Mutating a minibinder against a Cocleimonas anti-sigma regulatory factor

The starting design was a 77-residue helical minibinder, modelled with its third and fourth helices against a helical face of an anti-sigma regulatory factor (a Ser/Thr protein kinase) from Cocleimonas.

Target sequence: MNNINQTEIDSELSEVKKLSAHFRDFCNHNSLNEQLSGLLELALVEAVNNIIIHAYEGLPGNTIKAQYQKTDSNIIITLTDFGKKFTGKDKNKDTEKGDLESLPEGNWGIGLIESIVDDIQRSRNADSNTLIITKSIN

Starting binder: MKKVIKELRKAVKKFIKKNPKKNSEYYEELLDAIIEHVKKGEISEAVELIVDTQESPESYEFYLGLAKVLKDYLLNQ

Predicted complex (target, then binder):
């Protein structure tokens, strides 16, 4: 279901522009300035790209859900996918060696996101991954 | 401003050189449009054009190069 506060797309890189356009509408609706909106869009697109490339291993036909919220203090973006767990422990030994705390956040392309946003929270339940990224509003 | 324009142009020229089958005129026009938006402070429009370059795994690296250049510019203002 798509509305001003949420987007759902298929797991293809060519679909990301639909999500990006919906997020831009969200930003405009909430009167976010151009610099903040542009930075957040880049972070959002990279987070979604990581889901497509790594969680879904480049395979189409999978769902990615994005939800957007503006509070008095923050912009909150929540991404949900049903792909593989984010860790990569089984096949990428160099990146797993020191656990998540010792890994650069950019191992999954997260470095761009980290440079833009203030907080990144990840969780996994039995069926889905959730990524919550938060940016403080001036 | 001169640095971000130079880096965007470098990324587009590199992409064109590596992809001789691609229509170079299209990408030069795309570059000009991105630069014009950045000059005008129309950042959302610049980002839209950059995001639109990612259509396949082959174009992902091109998109990422442009995105990094714009991100660095925005954060270093």
């Amino acid at each position: 279901m798509n509305n001003i506060n949420q987007t759902e797309i298929d797991s293809e890189l060519s679909e990301v522009k639909k999500l990006s356009a919906h997020f831009r509408d969200f930003c405009n609706h909430n009167s976010l300035n151009e610099q903040l909106s542009g930075l957040l869009e880049l972070a959002l697109v990279e987070a979604v790209n990581n889901i497509i490339i790594h969680a879904y291993e480049g395979l189409p036909g999978n769902t990615i859900k994005a939800q957007y919220q503006k509070t008095d203090s923050n912009i909150i973006i929540t991404l949900t996918d049903f792909g593989k767990k984010f860790t990569g422990k089984d096949k990428n030994k160099d990146t797993e060696k020191g656990d998540l705390e010792s890994l650069p956040e950019g191992n999954w392309g997260i470095g761009l996101i980290e440079s833009i946003v203030d907080d990144i929270q990840r969780s996994r339940n039995a069926d889905s991954n959730t990524l919550i990224i938060t940016k403080s509003i001036n | 401003m001169k640095k971000v324009i130079k880096e965007l142009r470098k990324a587009v020229k590199k992409f064109i050189k590596k992809n001789p089958k691609k229509n170079s005129e299209y990408y030069e026009e795309l570059l000009d449009a991105i630069i014009e938006h950045v000059k005008k402070g129309e950042i959302s429009e610049a980002v839209e054009l950059i995001v639109d370059t990612q259509e396949s795994p082959e174009s992902y690296e091109f998109y990422l190069g442009l995105a990094k250049v714009l991100k660095d510019y925005l954060l270093n203002q």

On the binder's helix 3, S44 hydrogen-bonded to target E34, V47 lay against target G38, E41 and L42, E48 formed a salt bridge with target R24, and V51 met target K17 and V45. On helix 4, Y60 and Y63 covered the stretch from target V45 to I53, while K71, L74 and L75 reached the area around target L39 and L112. All structures and changes in binding described here were computed, not measured. Each round mutated the parent sequence, the best design up to that point, and was compared with it.

Round 1. V47→H + E55→L gave a much poorer predicted binder and was discarded. H47 reached target V45 but lost valine's contact with target G38, L55 settled against target L13 and S14, and binder S44 lost its hydrogen bonds to target E34. A polar ring may fit badly where valine sat, though either mutation could have been responsible.

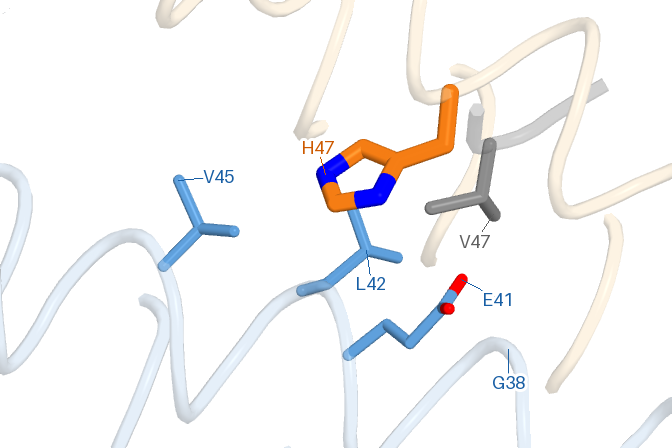
V47→H beside target G38, E41, L42 and V45, with the old side chain gray, the new one orange and target residues blue. Throughout, dashed lines are the polar contacts of just the one model drawn; the text follows the consensus of the predictions, so the two can differ.

Round 2. Y63→W + L74→M came out behind in the prediction. W63 kept tyrosine's contact with target V45, added L42 and hydrogen-bonded to E46. M74 gained target G38 and L42 but no longer rested on Q35. The new contacts brought no net benefit, perhaps because the bulkier ring crowded the interface, and the parent stayed.

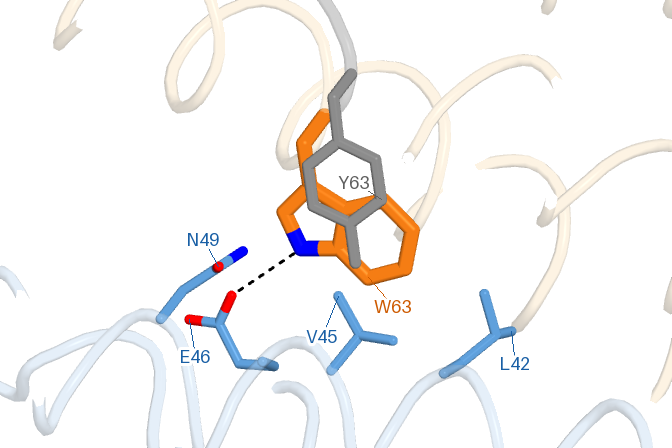
Y63→W with target L42, V45, E46 and N49.

Round 3. P57→R + K68→I was a better predicted binder and became the parent sequence. R57 only grazed target L13, as proline had, and also brushed I53. Neither residue at binder position 68 made steady contact. These contacts did not explain the gain, and neither mutation was tested alone.

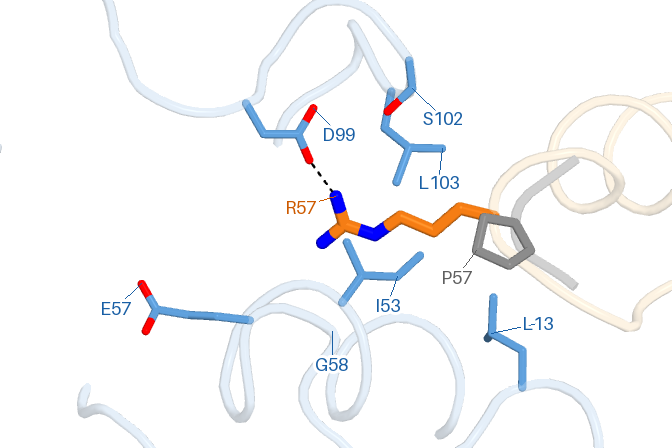
P57→R with nearby target residues, including L13, I53 and E57.

Round 4. L70→M + K71→M left the prediction about level, so neither was kept. M70 made a new contact with target L42. M71 held on to target L112 and I116 but gave up lysine's contacts with L39 and S115, a trade that may have cancelled out.

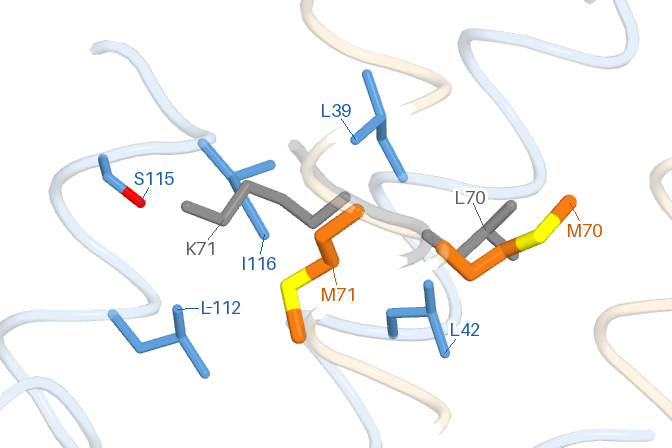
L70→M + K71→M with target L39, L42, L112, S115 and I116.

Round 5. K71→A was expected neither to help nor to hurt, and lysine stayed. Its long chain had lain across target L39, L112, S115 and I116, whereas alanine hardly reached that patch. A side chain can evidently look well connected yet add little to predicted binding.

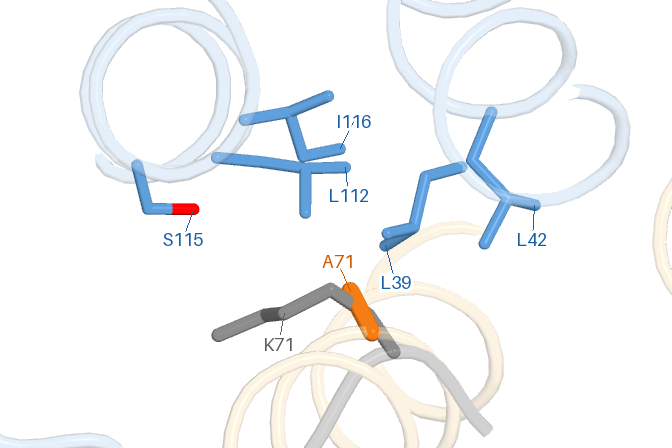
K71→A with target L39, L42, L112, S115 and I116.

Round 6. With E45→R + Q77→Y, the design fell behind in the prediction and was dropped. R45 removed a negative charge near target E34, which should have been favorable, but scarcely touched that residue. Y77 lost the glutamine's contact with target Q35, a possible but unproven cause.

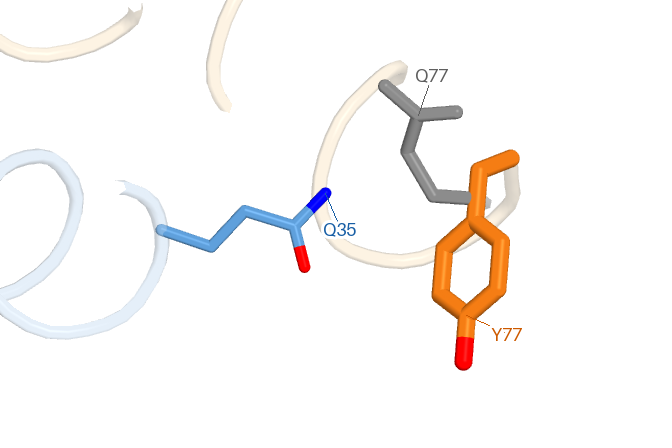
Q77→Y with target Q35.

Round 7. V51→M was expected to hurt and was not kept. Methionine retained valine's contacts with target K17 and V45 and extended to V16 and S20. However, binder V47 came away from target G38, and binder E55 lost the salt bridge it had in the parent with target K17. The longer side chain probably disturbed the seating of helix 3.

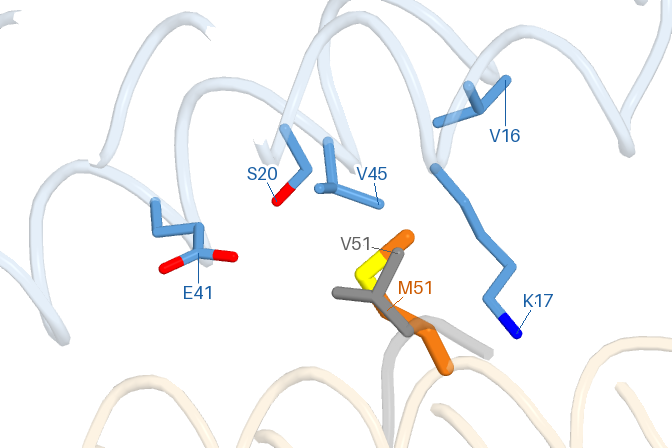
V51→M with target V16, K17, S20, E41 and V45.

Round 8. Y63→Q came out ahead in the prediction and was carried forward. Glutamine gave up the ring's contact with target V45 and hydrogen-bonded to target E46, which binder Y60 released. Binder L64 now rested against target E46 and W108. Tryptophan had also bonded to E46 in round 2, so the advantage may have come from pairing that bond with a slimmer side chain that let helix 4 settle.

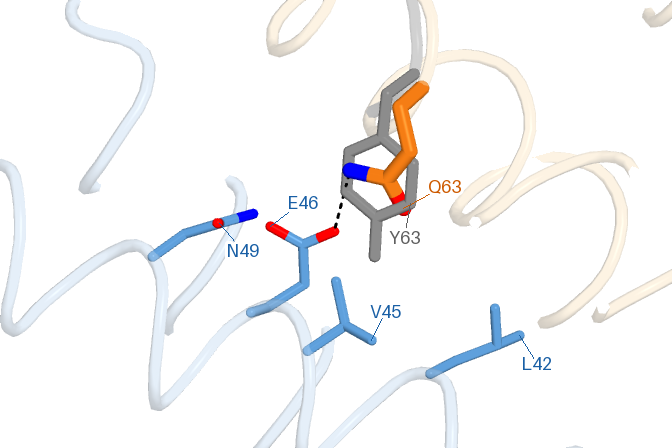
Y63→Q with target L42, V45, E46 and N49.

Round 9. E48→K made no real difference to predicted binding, and glutamate was retained. Lysine still lay against target R24 but could not form the salt bridge. Tolerance of a full charge reversal suggested that this ion pair contributed little.

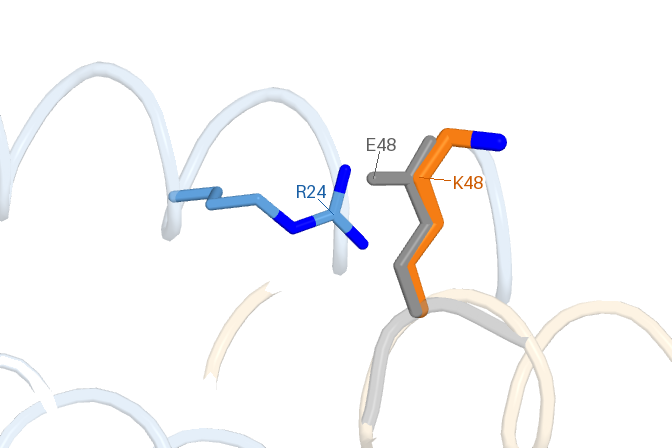
E48→K with target R24.

Round 10. E45→Q + E55→A produced a poorer predicted binder and was set aside. Q45 removed the like-charge pairing with target E34, while A55 lost the salt bridge to target K17 and made no steady contact. The lost bridge was the more plausible cost, although the pair was not separated.

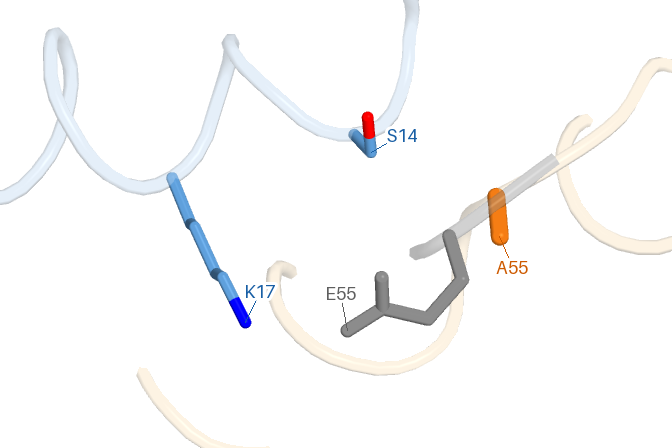
E55→A with target S14 and K17.

Round 11. S24→A + K71→A came out even with the parent in the prediction and was not adopted. Binder position 24 had no steady target contact either way. Alanine at 71 again gave up lysine's packing, and this time a hydrogen bond to target S115 too, reinforcing round 5.

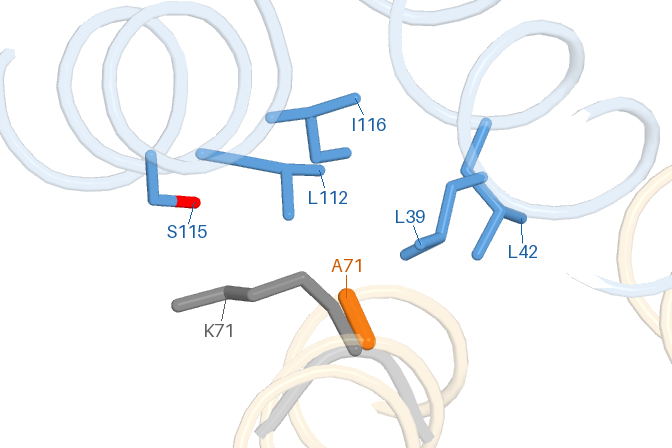
K71→A with target L39, L42, L112, S115 and I116.

Round 12. E48→D + E55→Q was expected to hurt, so the parent stood. The shorter D48 kept the salt bridge to target R24 but lost its packing there and sat near the like charge of target E41. Neutral Q55 lost the bridge to target K17 and only skimmed S14. Either change could have been costly.

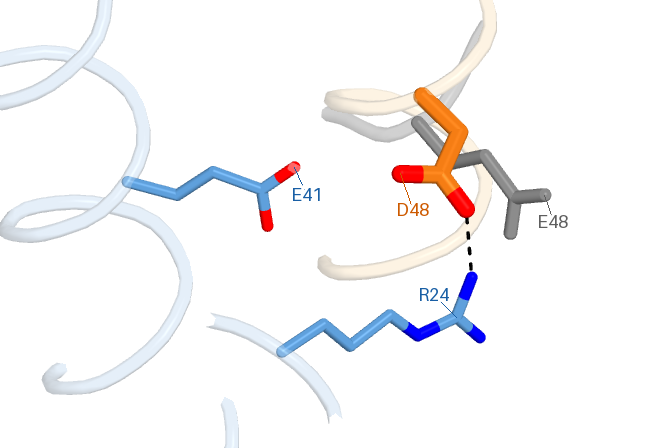
E48→D with target R24 and E41.

Round 13. A67→S was about as good a predicted binder as the parent, which was retained. Alanine had lightly touched target L42, E46 and L112, and serine rested more firmly on L42. There seemed to be room for a hydroxyl, but no reward for it.

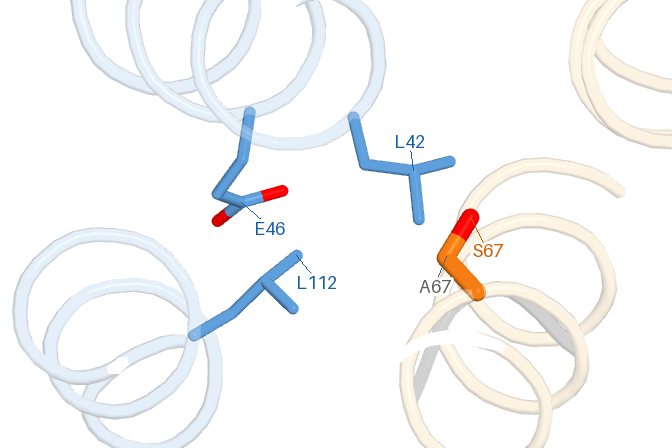
A67→S with target L42, E46 and L112.

Round 14. V51→M + A67→N came out far behind in the prediction and was rejected. M51 again extended to target V16 and S20, and N67 pressed on target L42. The binder shifted, losing the backbone hydrogen bond from its S44 to target E34 and the contact of its V47 with target G38. Methionine had been unfavorable alone, and asparagine may have added to the crowding.

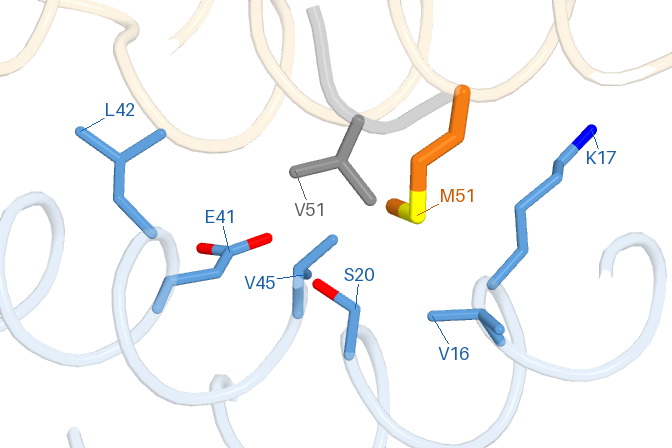
V51→M with target V16, K17, S20, E41, L42 and V45.

Round 15. K3→E left predicted binding essentially unchanged and was not kept. Neither residue at this helix 1 position made steady contact with the target, which probably explained why the charge did not matter.

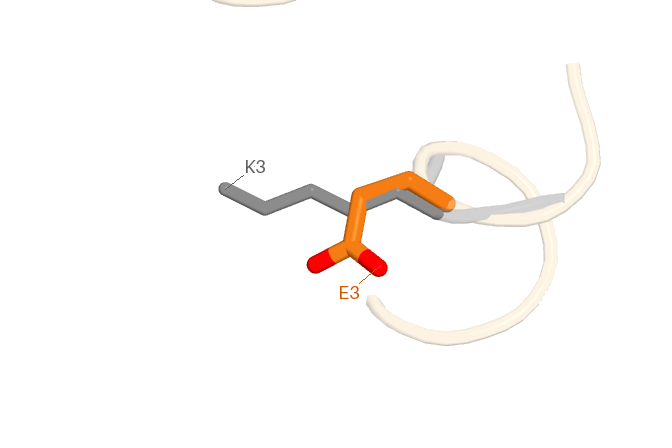
K3→E, with no target residue close enough to be drawn.

Round 16. For E42→N + A67→S, the prediction was a near tie, and the parent stayed. Binder position 42 only grazed target E34 before and after. S67 again leaned on target L42, and binder L64 lost contact with target W108 at no apparent cost.

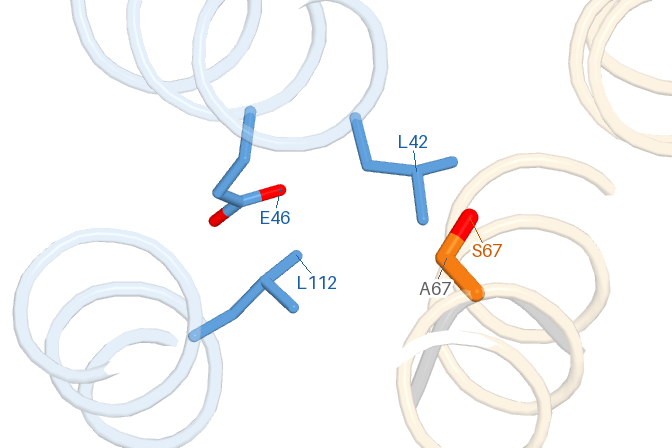
A67→S with target L42, E46 and L112.

Round 17. E42→N alone was likewise expected to have little effect and was not adopted. This binder loop residue remained on the fringe of target E34, apparently too loosely engaged for its charge to count.

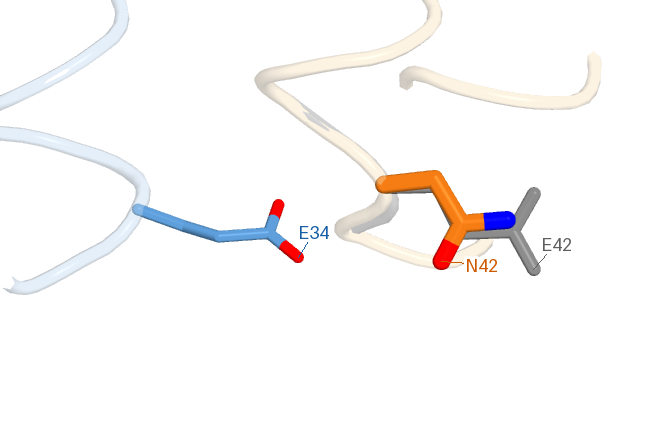
E42→N with target E34.

Round 18. A67→V was a far poorer predicted binder, so alanine remained. Valine pressed against target L42 and L112, but binder V51, L64 and K71 lost contacts with target K17, E46 and L39, respectively. Since alanine and serine both fitted, the branched side chain probably acted as a wedge in a tight space.

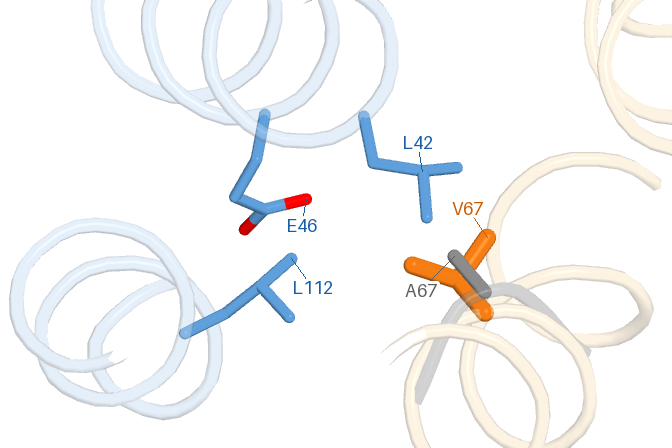
A67→V with target L42, E46 and L112.

Round 19. S44→R came out neither ahead nor behind in the prediction and was not kept. Arginine preserved serine's packing and backbone hydrogen bond with target E34 but formed no salt bridge. A bond made through the backbone can survive a very different side chain.

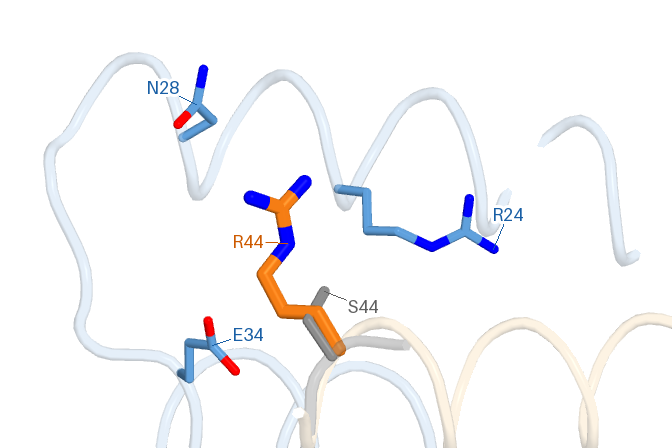
S44→R with target R24, N28 and E34.

The best design overall carried P57→R + K68→I + Y63→Q. It was a far better predicted binder than the start, with a confidently modelled interface in which binder R57 now rested on target I53 and binder I68 on target W108.

Final binder: MKKVIKELRKAVKKFIKKNPKKNSEYYEELLDAIIEHVKKGEISEAVELIVDTQESRESYEFQLGLAIVLKDYLLNQ

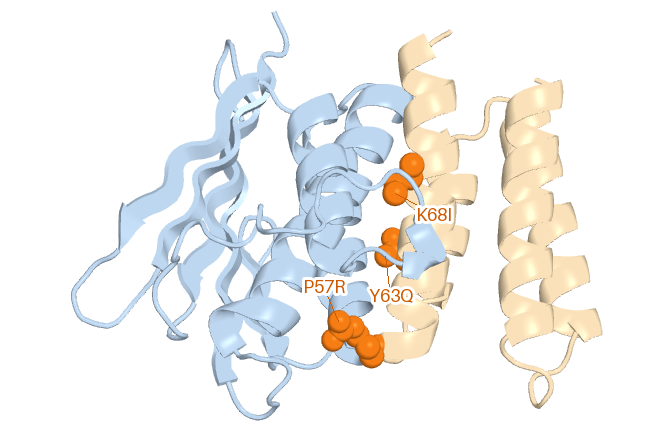
The final complex, with the target pale blue, the binder pale orange and the side chains that differ from the start as orange spheres.

The predictions favored a close fit over added bulk. On binder helix 4, they favored glutamine at 63, a slim polar partner for target E46, and alanine or serine at 67, facing target L42 and L112. Arginine at 57 and isoleucine at 68 were favored as a pair. Binder Y60, L64, L74 and L75 also lined the interface, but their individual contributions were not tested.

On binder helix 3, the predictions favored compact valine at 51, against target K17 and V45. Valine at 47, over target G38, and glutamate at loop position 55, paired with target K17, also seemed worth keeping, though both were changed only in combinations. Binder positions 3, 24, 42, 44 and 71 tolerated the replacements tried, and 48 tolerated lysine. The clearest things to avoid were methionine at 51 and valine at 67, each of which touched more of the target yet weakened predicted binding.